Biochemist: The target is a Clostridium phage tail assembly protein: MFNLNTINKRYWDIKLRLIVTKIVDKKEIEEEVELNLEVEPPSKKMLTKITALSGTKDGKKATDGLYDAVEMLLNKNKVRTKITAESLSNLNLDQINAILTSYFEWLSKTKDSKN

The starting design is a 94-residue minibinder: MSLFEKAFKIIEENPELRDQKERLYERRKKLGLGGYFDEQIVGALMSELLGKNNPFFFLGVNEEEIKELLKEVLDKFEKSVEEMEKEAEEKKNQ

How does it sit?

Structural biologist: The binder's Phe4 and Glu39 lie against target Lys44 and Leu47, and its Asp38 forms a salt bridge with Lys44. Its third helix runs along target Leu100, Phe104 and Ser108, while loop residue Phe56 reaches target Leu66. Every structure and binding outcome here is computed, not measured. Each candidate is built on and compared with the incumbent, the best design so far.

Biochemist: With A44G, would the complex be more or less stable?

Structural biologist: About equally stable, by prediction, so the incumbent stays. Ala44, in the third helix, only grazes target Phe104 and Ser108, and glycine still grazes Ser108. The methyl group seems to contribute little.

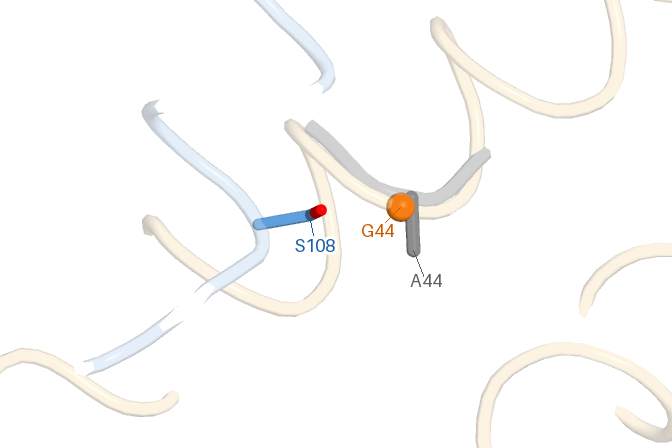
A44G beside target Ser108, with the old side chain gray, the new one orange and the target blue. Here and below, any dashes link polar atoms that lie close in one sampled model; the text goes by what most predictions agree on, which may be fewer bonds.

Biochemist: Does E5P with Q40I bind worse than the incumbent?

Structural biologist: Yes, far worse in the prediction, which finds no reliable placement. Glu5 only brushed target Thr48, but proline may disturb the first helix. Gln40 hydrogen-bonded to target Lys109's backbone, which isoleucine's side chain cannot do. Either swap could be responsible.

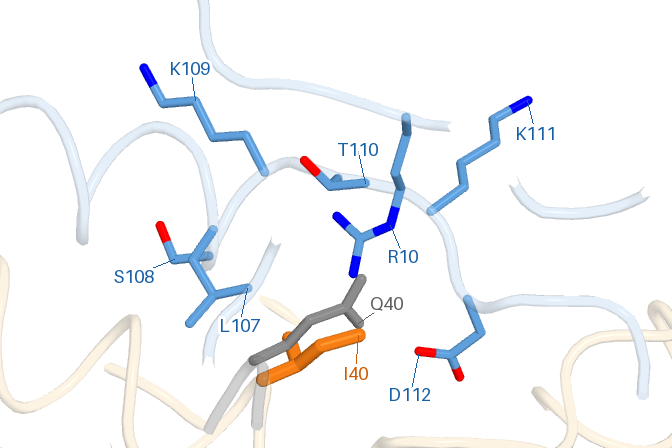
Q40I with target Arg10 and Leu107 through Asp112.

Biochemist: Which way, if any, would E5A with E39D move binding?

Structural biologist: Sharply downward, as modelled, again without a trustworthy pose. The shorter aspartate may not reach across target Lys44 and Leu47 as Glu39 does, but its effect can't be separated from alanine's.

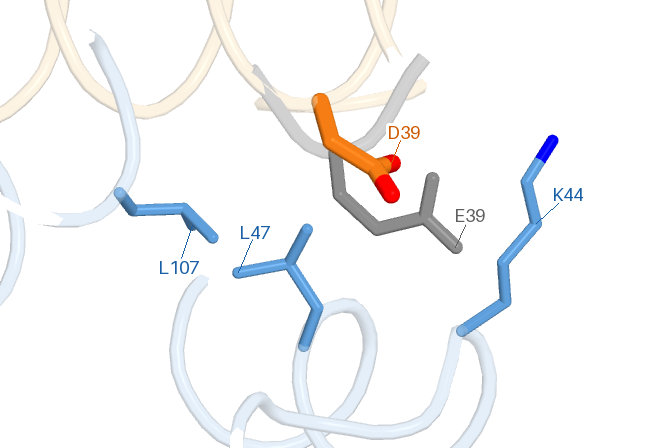
E39D with target Lys44, Leu47 and Leu107.

Biochemist: I only have budget for improvements. Does S80E qualify?

Structural biologist: It qualifies; predicted binding goes up, making this the incumbent. Ser80, in the fourth helix, had no lasting target contact. Glutamate hydrogen-bonds to target Thr110, so its extra reach probably explains the gain.

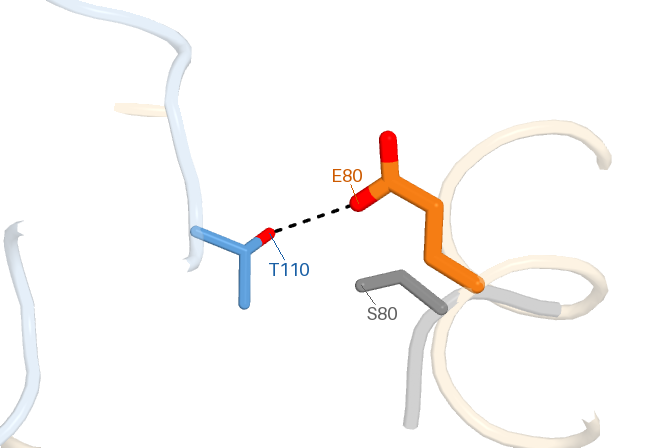
S80E with target Thr110.

Biochemist: Predict the consequence of V42I with L50M.

Structural biologist: Probably stronger engagement, and both third-helix swaps carry forward. Ile42 brushes target Leu47 and Thr51 just as valine did. Met50 keeps leucine's contact with target Leu100 and trades Phe104 for Thr101. Its flexible, nonpolar chain may fit that surface better, though neither swap is isolated.

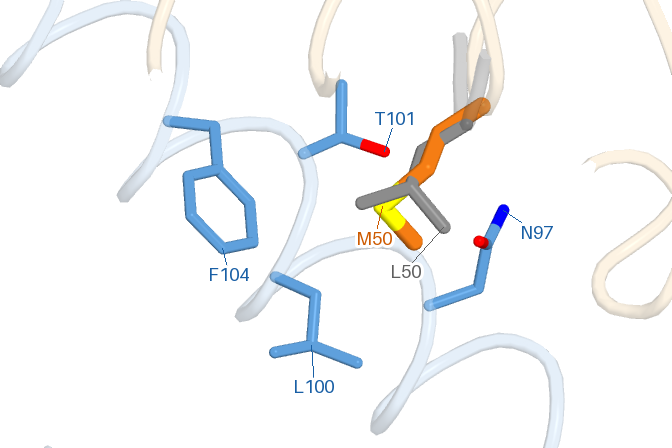
L50M with target Asn97, Leu100, Thr101 and Phe104.

Biochemist: How stable would the complex be with I42V and G43S?

Structural biologist: Far less stable, computationally. Gly43 lay close to target Phe104, Leu107 and Ser108; serine presses against the last two, while binder Phe4 loses its backbone hydrogen bond to target Thr51. Since valine was tolerated earlier, I suspect serine crowds the helix away from its seat.

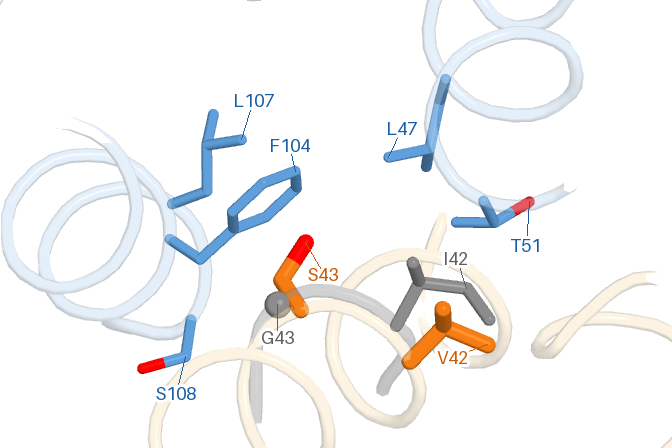
G43S and I42V with target Leu47, Thr51, Phe104, Leu107 and Ser108.

Biochemist: Is the candidate with F8M, Q40N and G51K a worse binder?

Structural biologist: No, it's predicted to be better and becomes the incumbent. Binder positions 8 and 51 make no consistent target contact before or after. Asn40 keeps glutamine's hydrogen bond to target Lys109's backbone and exchanges one with Thr110 for one with Leu107's backbone. The shorter amide may suit that helix end, but the three swaps share the credit.

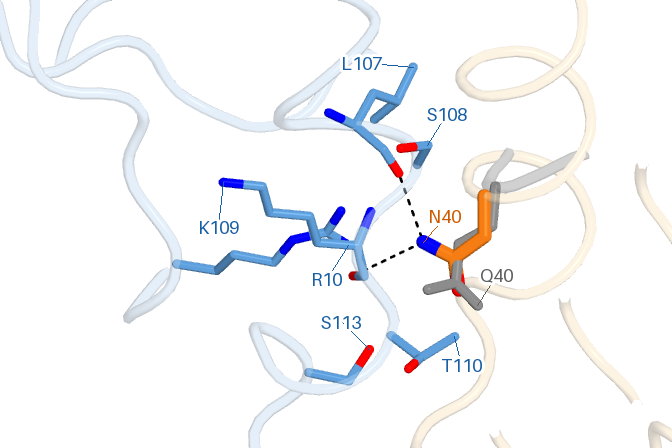
Q40N with target Arg10, Leu107 through Thr110, and Ser113.

Biochemist: In what direction would M84L move binding?

Structural biologist: Neither; predicted binding stays put, as does the incumbent. Met84, in the fourth helix, merely skims target Thr110, and leucine loses that touch. Binder Arg28 and Leu33 pick up Thr110, perhaps compensating.

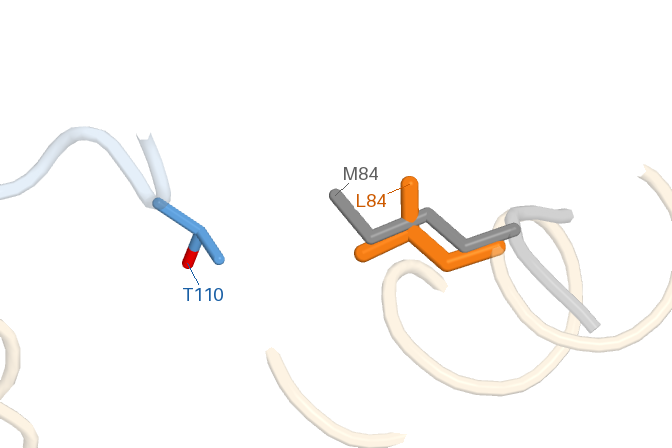
M84L with target Thr110.

Biochemist: Does N53G with L59I earn a place in my budget?

Structural biologist: It does; computed binding rises, and we have a new incumbent. Both are loop swaps. Position 53 stays clear of the target, though glycine may ease the turn. Leu59 skimmed target Thr56, whereas Ile59 rests against Lys57. Binder Arg28 and Leu33 also regain target Thr110, so the cause is uncertain.

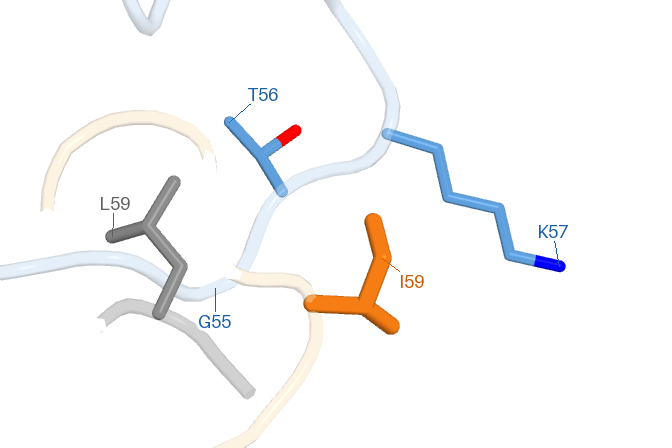
L59I with target Gly55, Thr56 and Lys57, the old binder overlaid on the new pose.

Biochemist: What follows for engagement from S47A with N54G?

Structural biologist: Probably weaker engagement. Alanine lacks the hydroxyl that Ser47, in the third helix, offers to target Glu105's backbone. Glycine gives up loop residue Asn54's hydrogen bond to target Asn97 and its contact with Leu66. Either loss could matter.

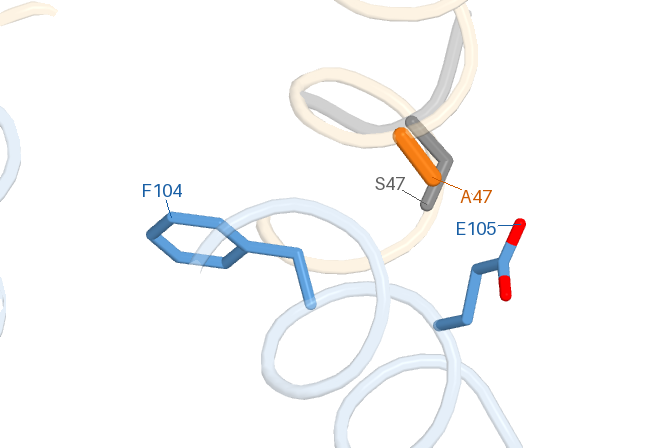
S47A with target Phe104 and Glu105.

Biochemist: Would Y36F with F57M make the complex more or less stable?

Structural biologist: Less stable, the prediction says. Tyr36 lay against target Pro41, and Phe57 covered Ala62, Thr63 and Leu66. Neither replacement in these loops holds a contact, suggesting that the tyrosine's hydroxyl, the phenylalanine's broad ring, or both are useful.

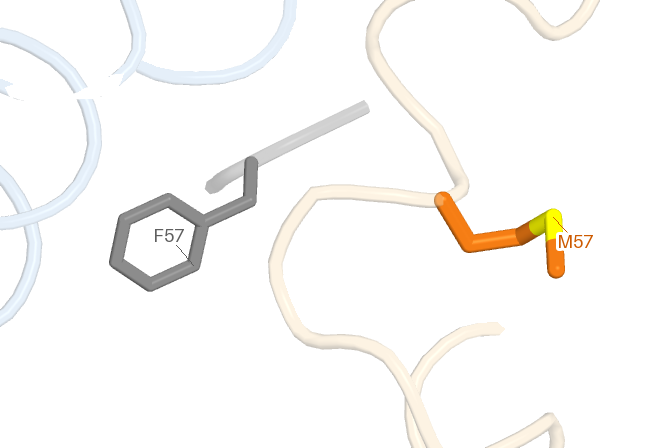
F57M, the old binder overlaid on the new pose, with no target residue near enough to draw.

Biochemist: Is G35E with N54G worse than the incumbent?

Structural biologist: No, predicted binding is comparable, and the incumbent remains. Loop position 35 stays off the target. Gly54 again loses the bond to target Asn97, while binder Pro55 and Phe58 find contacts nearby. Asn54 thus looks dispensable here, which points tentatively to S47A in the earlier pair.

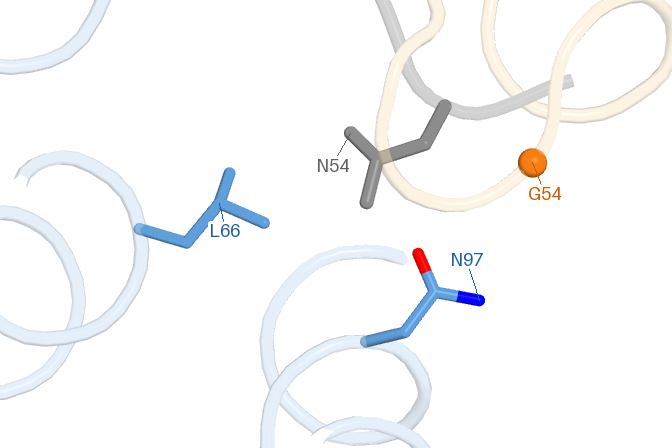
N54G with target Leu66 and Asn97.

Biochemist: Where would E39Y take binding?

Structural biologist: Downward, by prediction. Tyrosine keeps glutamate's contacts with target Leu47 and Leu107 and adds hydrogen bonds to the backbone of Pro42 and Lys44. But binder Asp38 loses its salt bridge, and Asn54 its contacts. The bulky ring may win locally while displacing the rest.

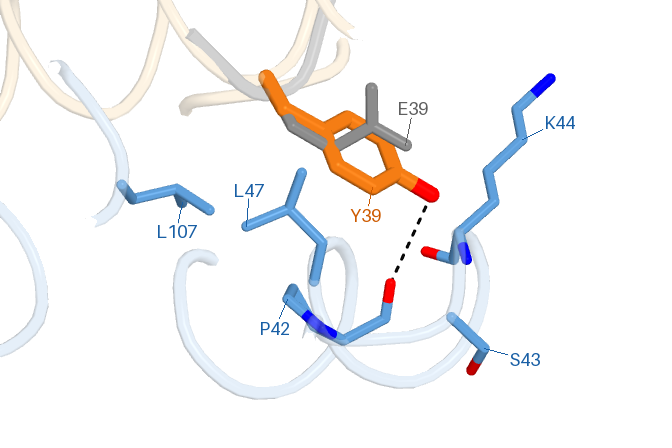
E39Y with target Pro42, Ser43, Lys44, Leu47 and Leu107.

Biochemist: Would E5Y with E39D be worth paying for?

Structural biologist: No; modelled binding goes down. Tyr5 touches target Thr48 as glutamate did. Asp39 gains a salt bridge with target Lys44 but leaves Leu47. Both aspartate candidates also change position 5, so glutamate's length being important remains an inference.

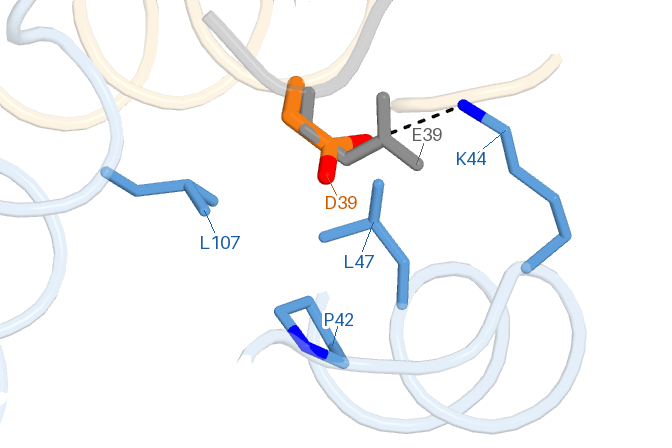
E39D with target Pro42, Lys44, Leu47 and Leu107.

Biochemist: What do you predict for D38E with A44R?

Structural biologist: Probably weaker engagement. Glu38 preserves the salt bridge to target Lys44, and Arg44 leans on target Ser108, which alanine only grazed. Binder Tyr36 and Met84 lose contacts, so the longer side chains may be nudging the binder aside.

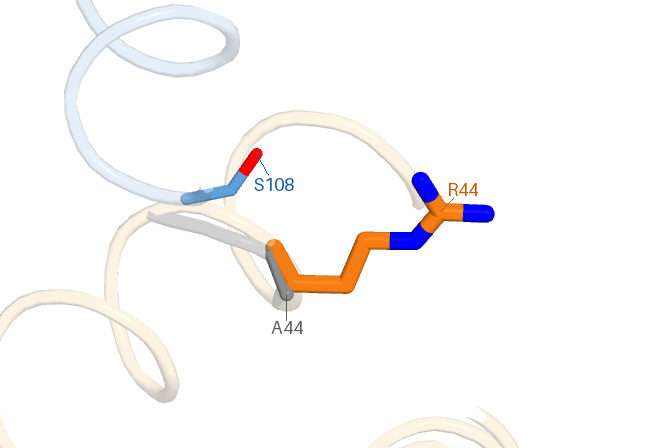
A44R with target Ser108.

Biochemist: Is the complex more or less stable with F4D?

Structural biologist: Less stable, as computed. Aspartate hydrogen-bonds to target Thr48 and Thr51 but abandons Phe4's contacts with Lys44 and Leu47, and binder Asp38's salt bridge disappears. Polar bonds apparently don't repay the loss of that nonpolar cover.

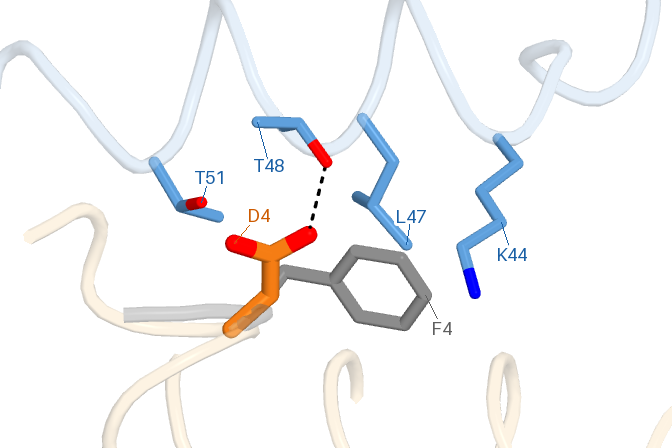
F4D with target Lys44, Leu47, Thr48 and Thr51.

Biochemist: Does E5N with L33P bind worse?

Structural biologist: Yes, it's predicted to. Asn5 only skims target Thr48, where glutamate now rests, and Pro33 loses leucine's contact with target Thr110. Binder Ser47's hydrogen bond goes too. Proline may reshape its loop, but either swap could contribute.

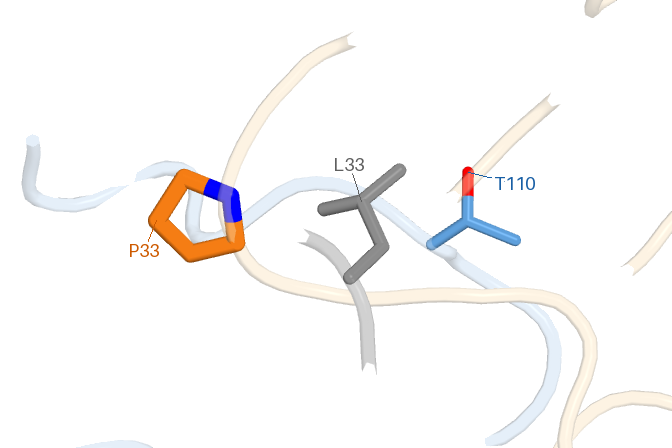
L33P with target Thr110.

Biochemist: Which design comes out best overall?

Structural biologist: The one carrying F8M, Q40N, V42I, L50M, G51K, N53G, L59I and S80E: MSLFEKAMKIIEENPELRDQKERLYERRKKLGLGGYFDENIIGALMSELMKKGNPFFFIGVNEEEIKELLKEVLDKFEKEVEEMEKEAEEKKNQ

Its predicted binding is far better than the starting design's, and its interface is modelled with confidence.

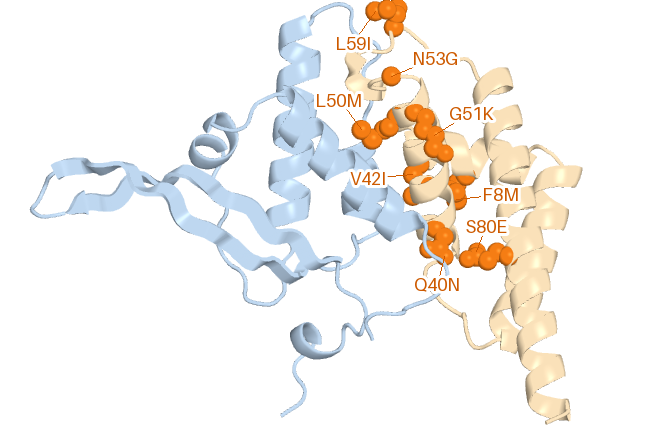
The final complex, target pale blue and binder pale orange, with side chains changed from the start as orange spheres.

Biochemist: So what does this target want from a binder?

Structural biologist: The predictions favor nonpolar cover: binder Phe4 over target Lys44 and Leu47, Met46 and Met50 along the helix bearing Leu100 and Phe104, and Phe56 and Phe57 around Leu66. They favor polar groups with suitable reach: Asp38 to target Lys44, Asn40 and Ser47 to the target backbone, and Glu80 to Thr110. Glu39 and the tiny Gly43 look worth keeping.

They disfavor aspartate at binder position 4 and tyrosine at 39. Less certainly, since those swaps came paired, avoid extra bulk at 43 or 44, a nonpolar residue at 40 or 47, and proline at 5 or 33. A new hydrogen bond seems to help only when the rest of the interface stays seated.